# Fitting a minibinder to a salicylate carboxymethyltransferase-like protein

A phenylalanine juts from a helix of this flowering-plant protein, a salicylate carboxymethyltransferase-like target from Mesangiospermae, with leucines and isoleucines nearby. A 68-residue minibinder lays its strands across that surface. Every structure and outcome here comes from computation, and nothing has been measured in a laboratory.

Target sequence: MPITQHYKFLSLSLSINVLIFYFFLQGTAVSNAKHVIRDGIQDVYCTNFPPCLAIADLGCSSGPNSLLLISEIVNILDDICHRLDHPLPELQVFLNDLPGNDFNTLFASLPKFYEKLKKEKGDHFKCYITATPGSFYGRLFPSNVLHFAHSSYTLHWLSQVPRGLEGVTGISLNKGNIYIGESTPPDVIDAYVNQFQMDFTVFLKSRSEELVPGGHMVLNIVGRRSCNQWKKEVFKLWELLSMALREMVSEGLVEEAKLDCFNLPYYTPSAQEIRDTIQMEGSFRIDSLETFEISWDPDDMEEDDGEDKDFVIDTFRSAQNVTKWMRAIAEPILMSHFREVTMDELFQRYTNKVAEHLGREKGKFVTVVVSLANIK

Starting binder: GTTELEFLLKLSDGDIAKVEVIIEQSEDDDGDLIITYYITLTYKKTGEEEKYELIVKNNKYKVKKLEN

Computed backbone of the complex, before any changes:
Amino acid sequence: MPITQHYKFLSLSLSINVLIFYFFLQGTAVSNAKHVIRDGIQDVYCTNFPPCLAIADLGCSSGPNSLLLISEIVNILDDICHRLDHPLPELQVFLNDLPGNDFNTLFASLPKFYEKLKKEKGDHFKCYITATPGSFYGRLFPSNVLHFAHSSYTLHWLSQVPRGLEGVTGISLNKGNIYIGESTPPDVIDAYVNQFQMDFTVFLKSRSEELVPGGHMVLNIVGRRSCNQWKKEVFKLWELLSMALREMVSEGLVEEAKLDCFNLPYYTPSAQEIRDTIQMEGSFRIDSLETFEISWDPDDMEEDDGEDKDFVIDTFRSAQNVTKWMRAIAEPILMSHFREVTMDELFQRYTNKVAEHLGREKGKFVTVVVSLANIK
Amino acid sequence: GTTELEFLLKLSDGDIAKVEVIIEQSEDDDGDLIITYYITLTYKKTGEEEKYELIVKNNKYKVKKLEN
Repeated sequence: MPITQHYKFLSLSLSINVLIFYFFLQGTAVSNAKHVIRDGIQDVYCTNFPPCLAIADLGCSSGPNSLLLISEIVNILDDICHRLDHPLPELQVFLNDLPGNDFNTLFASLPKFYEKLKKEKGDHFKCYITATPGSFYGRLFPSNVLHFAHSSYTLHWLSQVPRGLEGVTGISLNKGNIYIGESTPPDVIDAYVNQFQMDFTVFLKSRSEELVPGGHMVLNIVGRRSCNQWKKEVFKLWELLSMALREMVSEGLVEEAKLDCFNLPYYTPSAQEIRDTIQMEGSFRIDSLETFEISWDPDDMEEDDGEDKDFVIDTFRSAQNVTKWMRAIAEPILMSHFREVTMDELFQRYTNKVAEHLGREKGKFVTVVVSLANIK
Repeated sequence: GTTELEFLLKLSDGDIAKVEVIIEQSEDDDGDLIITYYITLTYKKTGEEEKYELIVKNNKYKVKKLEN
């Protein structure tokens, strides 16, 4: 269900701030992973020099961000091939998302993208871009087809809401929270951890069967640092939204039972949980695992010009920026459940909660870039 | 390297924007990756264009509206 959240955001609302933030996320993801993508592509290509290199982007959405990845890989291959005095291989690209994804918008951009590739890399270069609809929590490709797989900003979405979040007779165990929050009891946290471990295990096993021996995979996962103390690592972007919803409940604007029964199919794994699950599943060698911090509002990060600033105005402006892109992600998920909630009112309250938080500390989230080699 | 992308965005008011993006990758003197986006938005209802330069480096960005 939620693999397409980044792209649904672009199709639902346009703000230049929101568009810029998504280009920033993709540019940063490419920058953070460039060296491991290069190393993986070089290793798998230079082992056998396959005449066709097959790659997959898992959770591609319907926007241009997958084409950014393809462009980076083409440039890497071109550089490798020039250094070795070797012609470029054919490139087969599989763009994967759920069947409901807007693949047509993506397909509309392909003719111009193909023209540009031919102009830049020569008429001899053949690139074939196709779509593979389906959930990556299972098989998507025939065995031993892929040389390289990539997924970015996807694996924090679970296949389903964890089971066991309700007690006897439907009483919620995670009252007042749409995700793991400061008041979330350990049994609920365990349910989320178990669901992530099951999903990620199926993901890894499926990719291992589809990747050639010695194939590579690079993942960029929204997560947390290697700390098991949840109160230090509560994912504040969702916690603040829960707080806005609780405020509306206390004012009679949202039914308490509606909030209490709503749970996001979401999980931000620690670096250690990622490492442990990979090692327990057993199909991959970890070549690297690196953690990065991403600002909620990167234009507001680390002011260094020394000018007098109205801190209150800057904080509220940052909160508005955060709300715009968070609303694009959250609103589609919330609307079907909170039918009687005015989204403008919810996100106005959310902005205030974000501003209060930013007044105490900078807003950052964590990503984990992991590079894997298929050892089968 | 240079990449060109073109796509459509559906706006919340029902309008459609065409987005044209030129993406350039370079390195600064220290070898740090710089990704520059030149973004042109064309709004279907009005025909208006807006142009932006977005520079992404070291987990930060700067954006500048460009003049025609």

The phenylalanine is the target's Phe23. All substitutions are in the binder, and each design is built on and compared with the incumbent, the best design so far.

## Tyr37→Ile and Val63→Leu

What happens with Tyr37→Ile in the third strand and Val63→Leu in the fifth?

The design ranks lower than the start. Tyr37 rests against the target's Phe23 and hydrogen-bonds to its Gly27 backbone, whereas isoleucine, shorter and lacking a hydroxyl, keeps no lasting contact. Leu63 still meets target Ile20, so losing the tyrosine is the likelier cause.

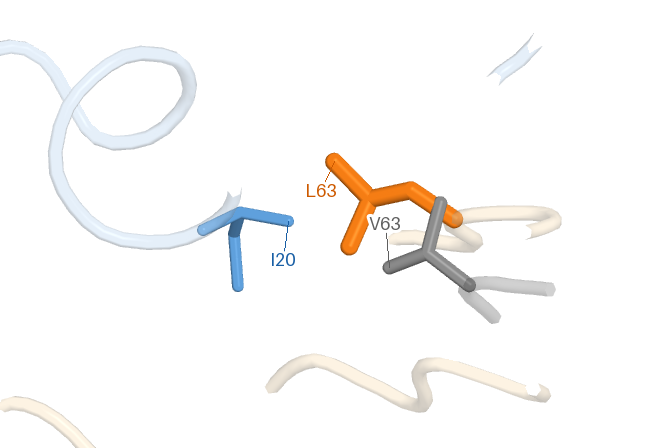
Val63→Leu beside target Ile20, with the old side chain gray, the new one orange and target residues blue. Throughout, dashed lines are the polar contacts of just the one model drawn; only those that persist from model to model count as bonds in the text.

## Leu9→Ile and Asn59→Lys

How does the binder take Leu9→Ile in the first strand and Asn59→Lys in a loop?

Predicted affinity is about the same, so the start remains the incumbent. Leu9 nestles among the target's Leu10, Leu14 and Leu19, while isoleucine only grazes its Pro64 and Thr105. Position 59 is marginal either way. New contact between binder Leu8 and target Ala108 may offset the loss.

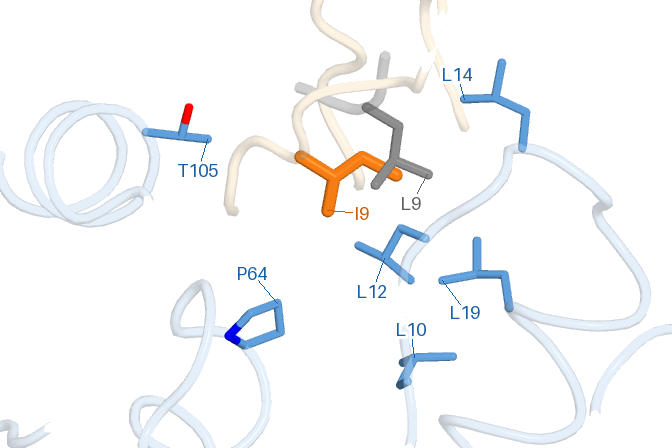
Leu9→Ile with target Leu10, Leu12, Leu14, Leu19, Pro64 and Thr105.

## Leu5→Tyr, Val21→Pro and Tyr37→Gly

What comes of Leu5→Tyr, Val21→Pro and Tyr37→Gly, spread over the first three strands?

The modelled interface deteriorates. Tyr5 keeps target Leu67 but trades Phe113 for Lys116, Pro21 still touches target Phe23, and Gly37 forfeits the tyrosine's packing and hydrogen bond. Proline and glycine also tend to destabilize strands, so the blame cannot be assigned to one substitution.

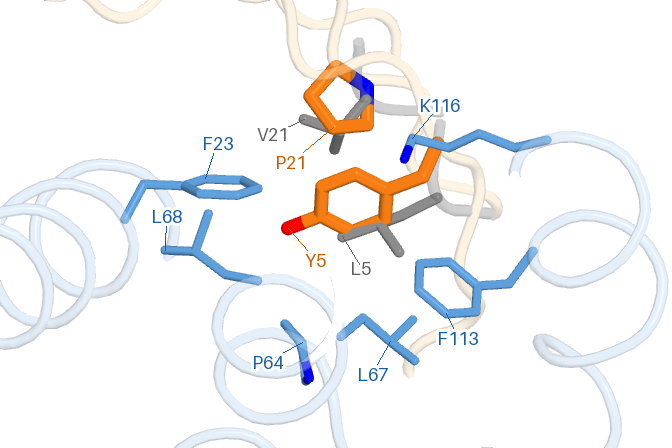
Leu5→Tyr and Val21→Pro with target Phe23, Pro64, Leu67, Leu68, Phe113 and Lys116.

## Leu33→Thr and Ile35→Asn

How do the polar substitutions Leu33→Thr and Ile35→Asn fare in the third strand?

This design is expected to be a weaker binder. Packing against the target's Ser31 and Gly27 gives way to hydrogen bonds with its Lys34 and Gly27 backbone, and Asn35 also meets target Leu68. The binder shifts, pulling its Leu5 off target Leu67 and Phe113 and its Phe7 off Phe23. The new bonds apparently cannot repay that hydrophobic contact.

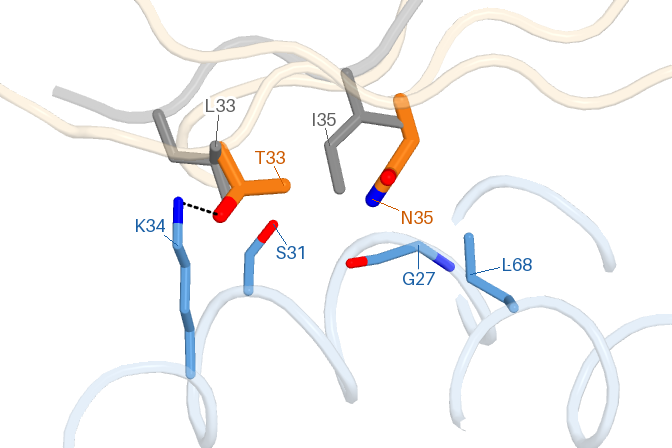
Ile35→Asn and Leu33→Thr with target Gly27, Ser31, Lys34 and Leu68.

## Leu33→Met and Glu67→Pro

What follows from Leu33→Met in the third strand and Glu67→Pro near the binder's end?

The pair is expected to enhance affinity and enters the incumbent. Flexible, nonpolar Met33 lies against target Ser31 as leucine did, and position 67 has no stable contact before or after. Binder Asn59 picks up target Thr28 while binder Leu5 loses Phe113, an exchange that does not clearly explain the gain.

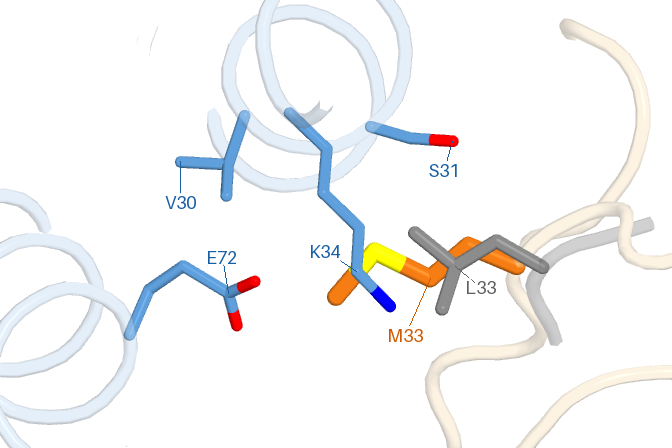
Leu33→Met with target Val30, Ser31, Lys34 and Glu72.

## Val19→Ser and Val63→Ala

What do Val19→Ser in the second strand and Val63→Ala in the fifth do?

They are expected to reduce affinity. Ser19 loses valine's faint touch on target Leu19, though Ala63 still reaches target Ile20. The binder repositions, and its Leu5 leaves target Pro64 and Leu67. Valine favors strands, so these smaller residues may support the sheet less well.

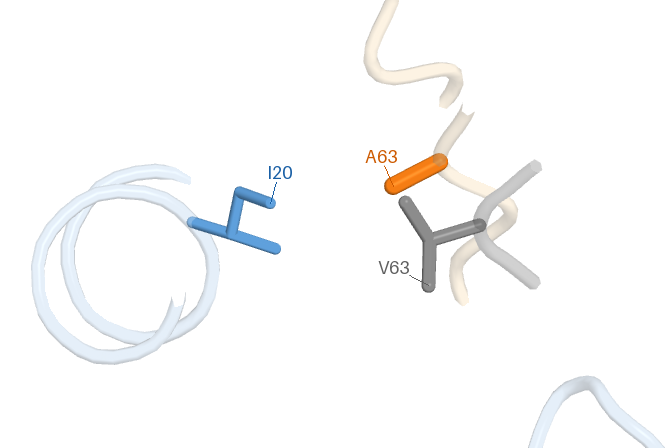
Val63→Ala beside target Ile20.

## Leu5→Phe and Val21→Asn

Where do Leu5→Phe and Val21→Asn, in the first two strands, leave the design?

It ranks below the incumbent. The binder settles differently, with Phe5 on the target's Leu19 and Tyr22 instead of its Pro64 and Leu67. Asn21 stays against target Phe23, but binder Phe7 loses that ring. A polar amide may suit this greasy spot poorly, although neither substitution is tested alone.

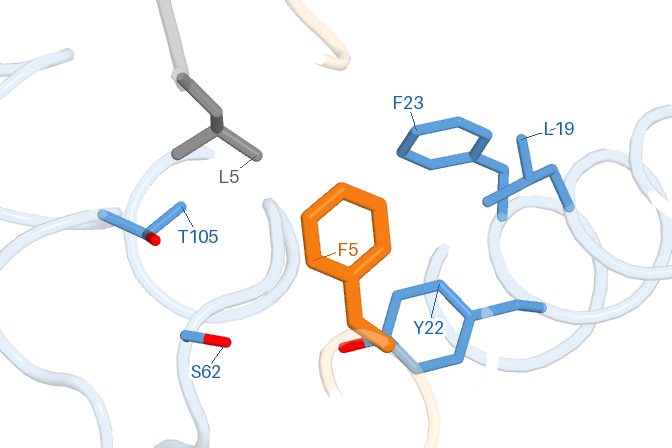
Leu5→Phe, with the old binder laid onto the new pose, and target Leu19, Tyr22, Phe23, Ser62 and Thr105.

## Glu6→Thr and Glu53→Lys

What is the effect of Glu6→Thr in the first strand and Glu53→Lys in the fourth?

The ranking hardly moves, and neither is kept. Glu6 forms a salt bridge with target Lys112, which threonine merely brushes, while position 53 stays clear of the target. The bridge seems dispensable, perhaps because water competes for such charges.

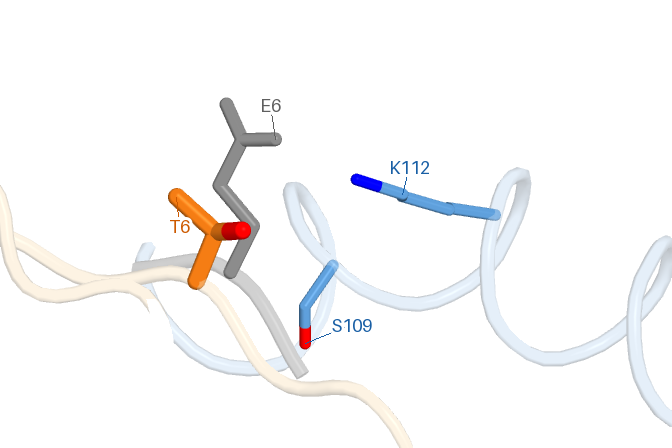
Glu6→Thr with target Ser109 and Lys112.

## Gln25→Met

How does Gln25→Met, alone in the second strand, compare?

The modelled interface improves, making this the incumbent. Glutamine skims target Glu72, and methionine skims both Glu72 and Val30, while binder Tyr52 gains contact with target Ile20. A nonpolar side chain may suit this edge better, but such light contacts leave the reason uncertain.

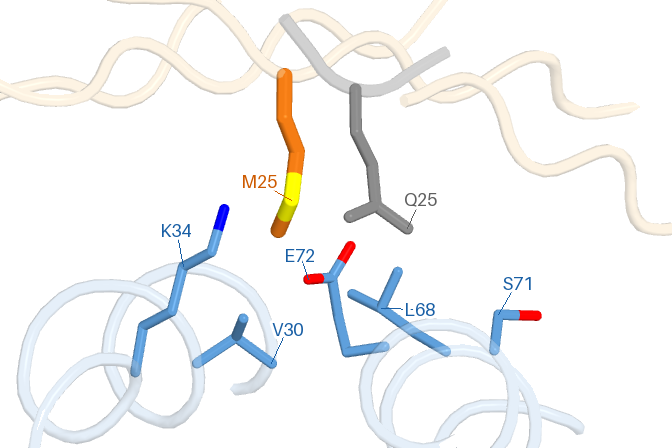
Gln25→Met with target Val30, Lys34, Leu68, Ser71 and Glu72.

## Phe7→Leu

What does Phe7→Leu do in the first strand?

A weaker binder is expected. Phe7 lies against the target's Leu19, Phe23 and Pro64, whereas leucine finds no consistent partner and the binder moves. Hydrophobicity alone seems insufficient here, where the flat ring probably supplies both reach and shape.

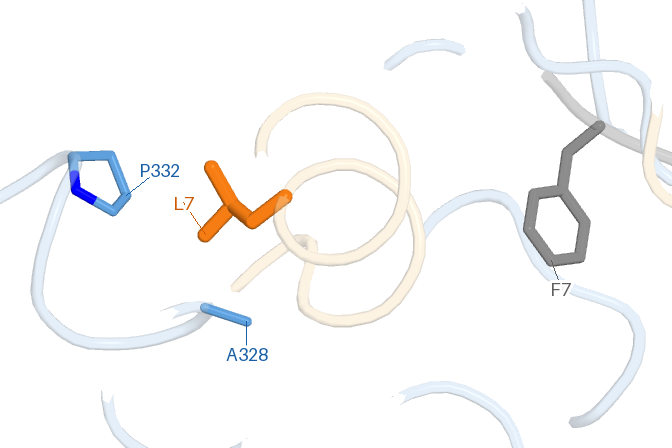
Phe7→Leu, with the old binder laid onto the new pose, and target Ala328 and Pro332.

## Thr3→Ile, Leu5→Phe and Val56→Ile

What results from Thr3→Ile and Leu5→Phe in the first strand, with Val56→Ile in the fourth?

The design ranks higher, and all three carry forward. Thr3 meets target Ser71, but Ile3 reaches the target's Leu67, Leu68, Phe113 and Lys116. Position 5 expands from target Leu67 to Gly63, Pro64, Thr105, Leu106 and Ser109 as well. Ile56 retains target Phe24, and binder Glu4 takes over the bridge to target Lys112.

Broader hydrophobic burial plausibly explains the gain, though no substitution is isolated. Phe5 sat elsewhere when paired with Asn21, so its value appears to depend on its company.

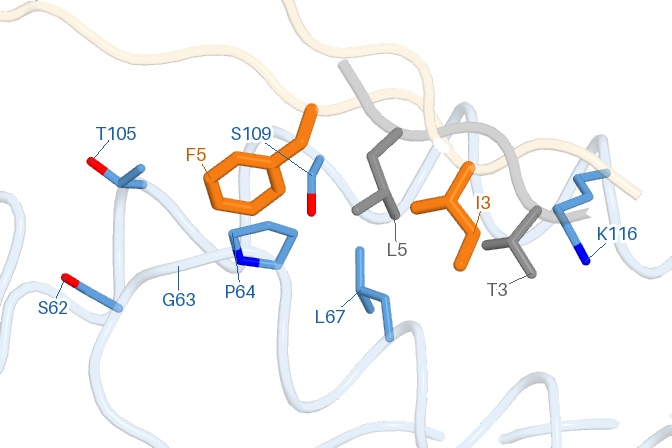
Leu5→Phe and Thr3→Ile with target Ser62, Gly63, Pro64, Leu67, Thr105, Ser109 and Lys116.

## Phe7→Trp

What does Phe7→Trp do in the first strand?

Expected affinity falls sharply. Tryptophan keeps target Phe23 but swaps Leu19 for Gly63 and Pro64. Binder Ile3 loses target Lys116, and binder Glu4 loses Lys112. The bulkier ring may disturb the strand's seating, and with leucine also ranking lower, this position seems sized for phenylalanine.

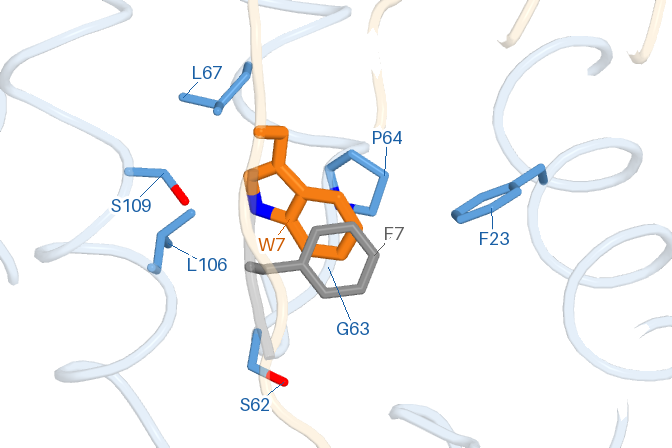
Phe7→Trp, with the old binder laid onto the new pose, and target Phe23, Ser62, Gly63, Pro64, Leu67, Leu106 and Ser109.

## Leu8→Lys

How does the first strand respond to Leu8→Lys?

The design ranks about level, so the incumbent stands. Leu8 leans on target Phe9, while lysine only grazes target Leu10. That contact with a target loop appears to contribute little.

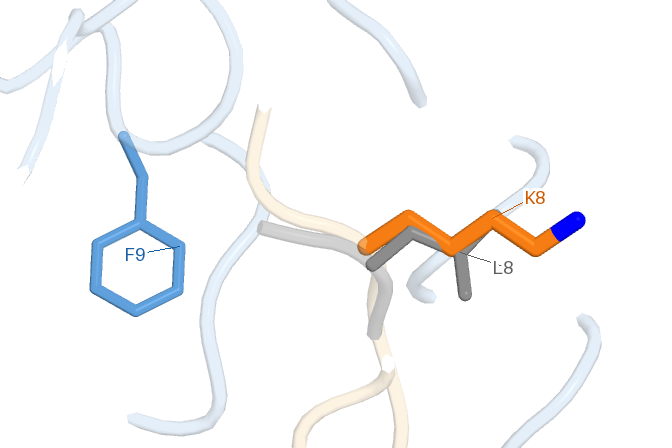
Leu8→Lys beside target Phe9.

## Glu27→Lys

What happens when Glu27→Lys reverses a charge in the second strand?

Predicted affinity is essentially unchanged, and Glu27 stays. Its salt bridge with target Lys34 becomes a meeting of like charges, and binder Gly31 and Met33 lose contacts with target Lys34 and Val30, respectively. Flexible lysines may simply accommodate each other.

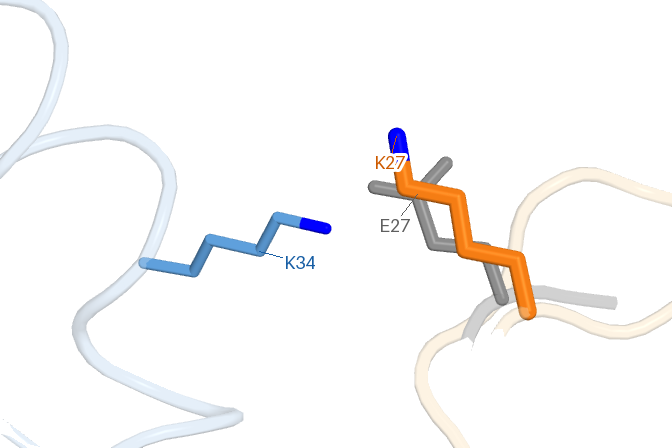
Glu27→Lys beside target Lys34.

## Leu8→Ile

What comes of Leu8→Ile in the first strand?

The modelled interface is neither better nor worse, and Leu8 is retained. Isoleucine lets go of target Phe9 without finding another partner, again suggesting that this contact is optional.

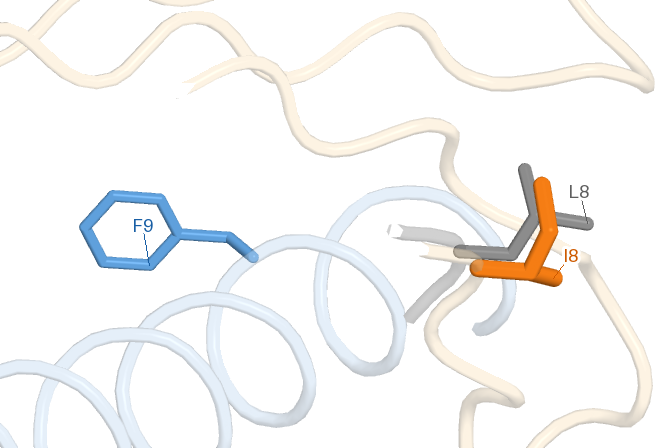
Leu8→Ile beside target Phe9.

## What the target wants

The best design carries Thr3→Ile, Leu5→Phe, Gln25→Met, Leu33→Met, Val56→Ile and Glu67→Pro. It ranks far above the start, with a confidently predicted interface.

Final binder: GTIEFEFLLKLSDGDIAKVEVIIEMSEDDDGDMIITYYITLTYKKTGEEEKYELIIKNNKYKVKKLPN

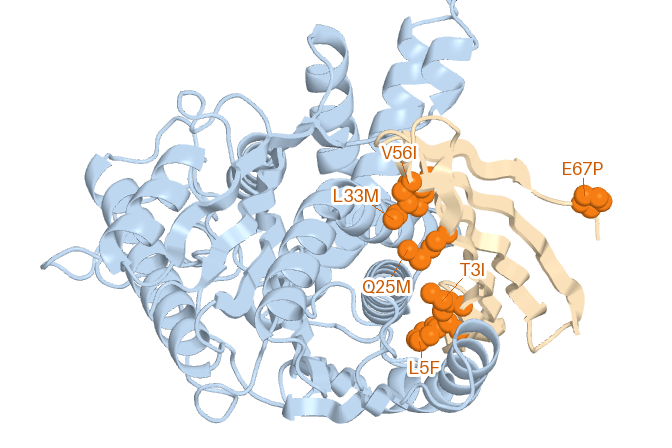
The whole final complex, with the target pale blue, the binder pale orange and side chains that differ from the start as orange spheres.

The predictions favor a broad hydrophobic face on intact strands. Binder Phe7, Val21, Tyr37, Ile39 and Leu54 surround target Phe23, with the clearest preference being phenylalanine at 7. Binder Ile3 and Phe5 cover the patch around target Leu67, while Ile56, Tyr61 and Val63 cover the target's Ile20 and Phe24. Methionine is favored at binder position 25 and, less certainly, at 33.

Binder position 8 and the salt bridges from positions 6 and 27 look negotiable. The predictions argue against leucine or tryptophan at 7. From combined substitutions, they also caution against removing Tyr37, shrinking the valines at 19 and 63, placing proline at 21, or putting polar residues at 21, 33 and 35.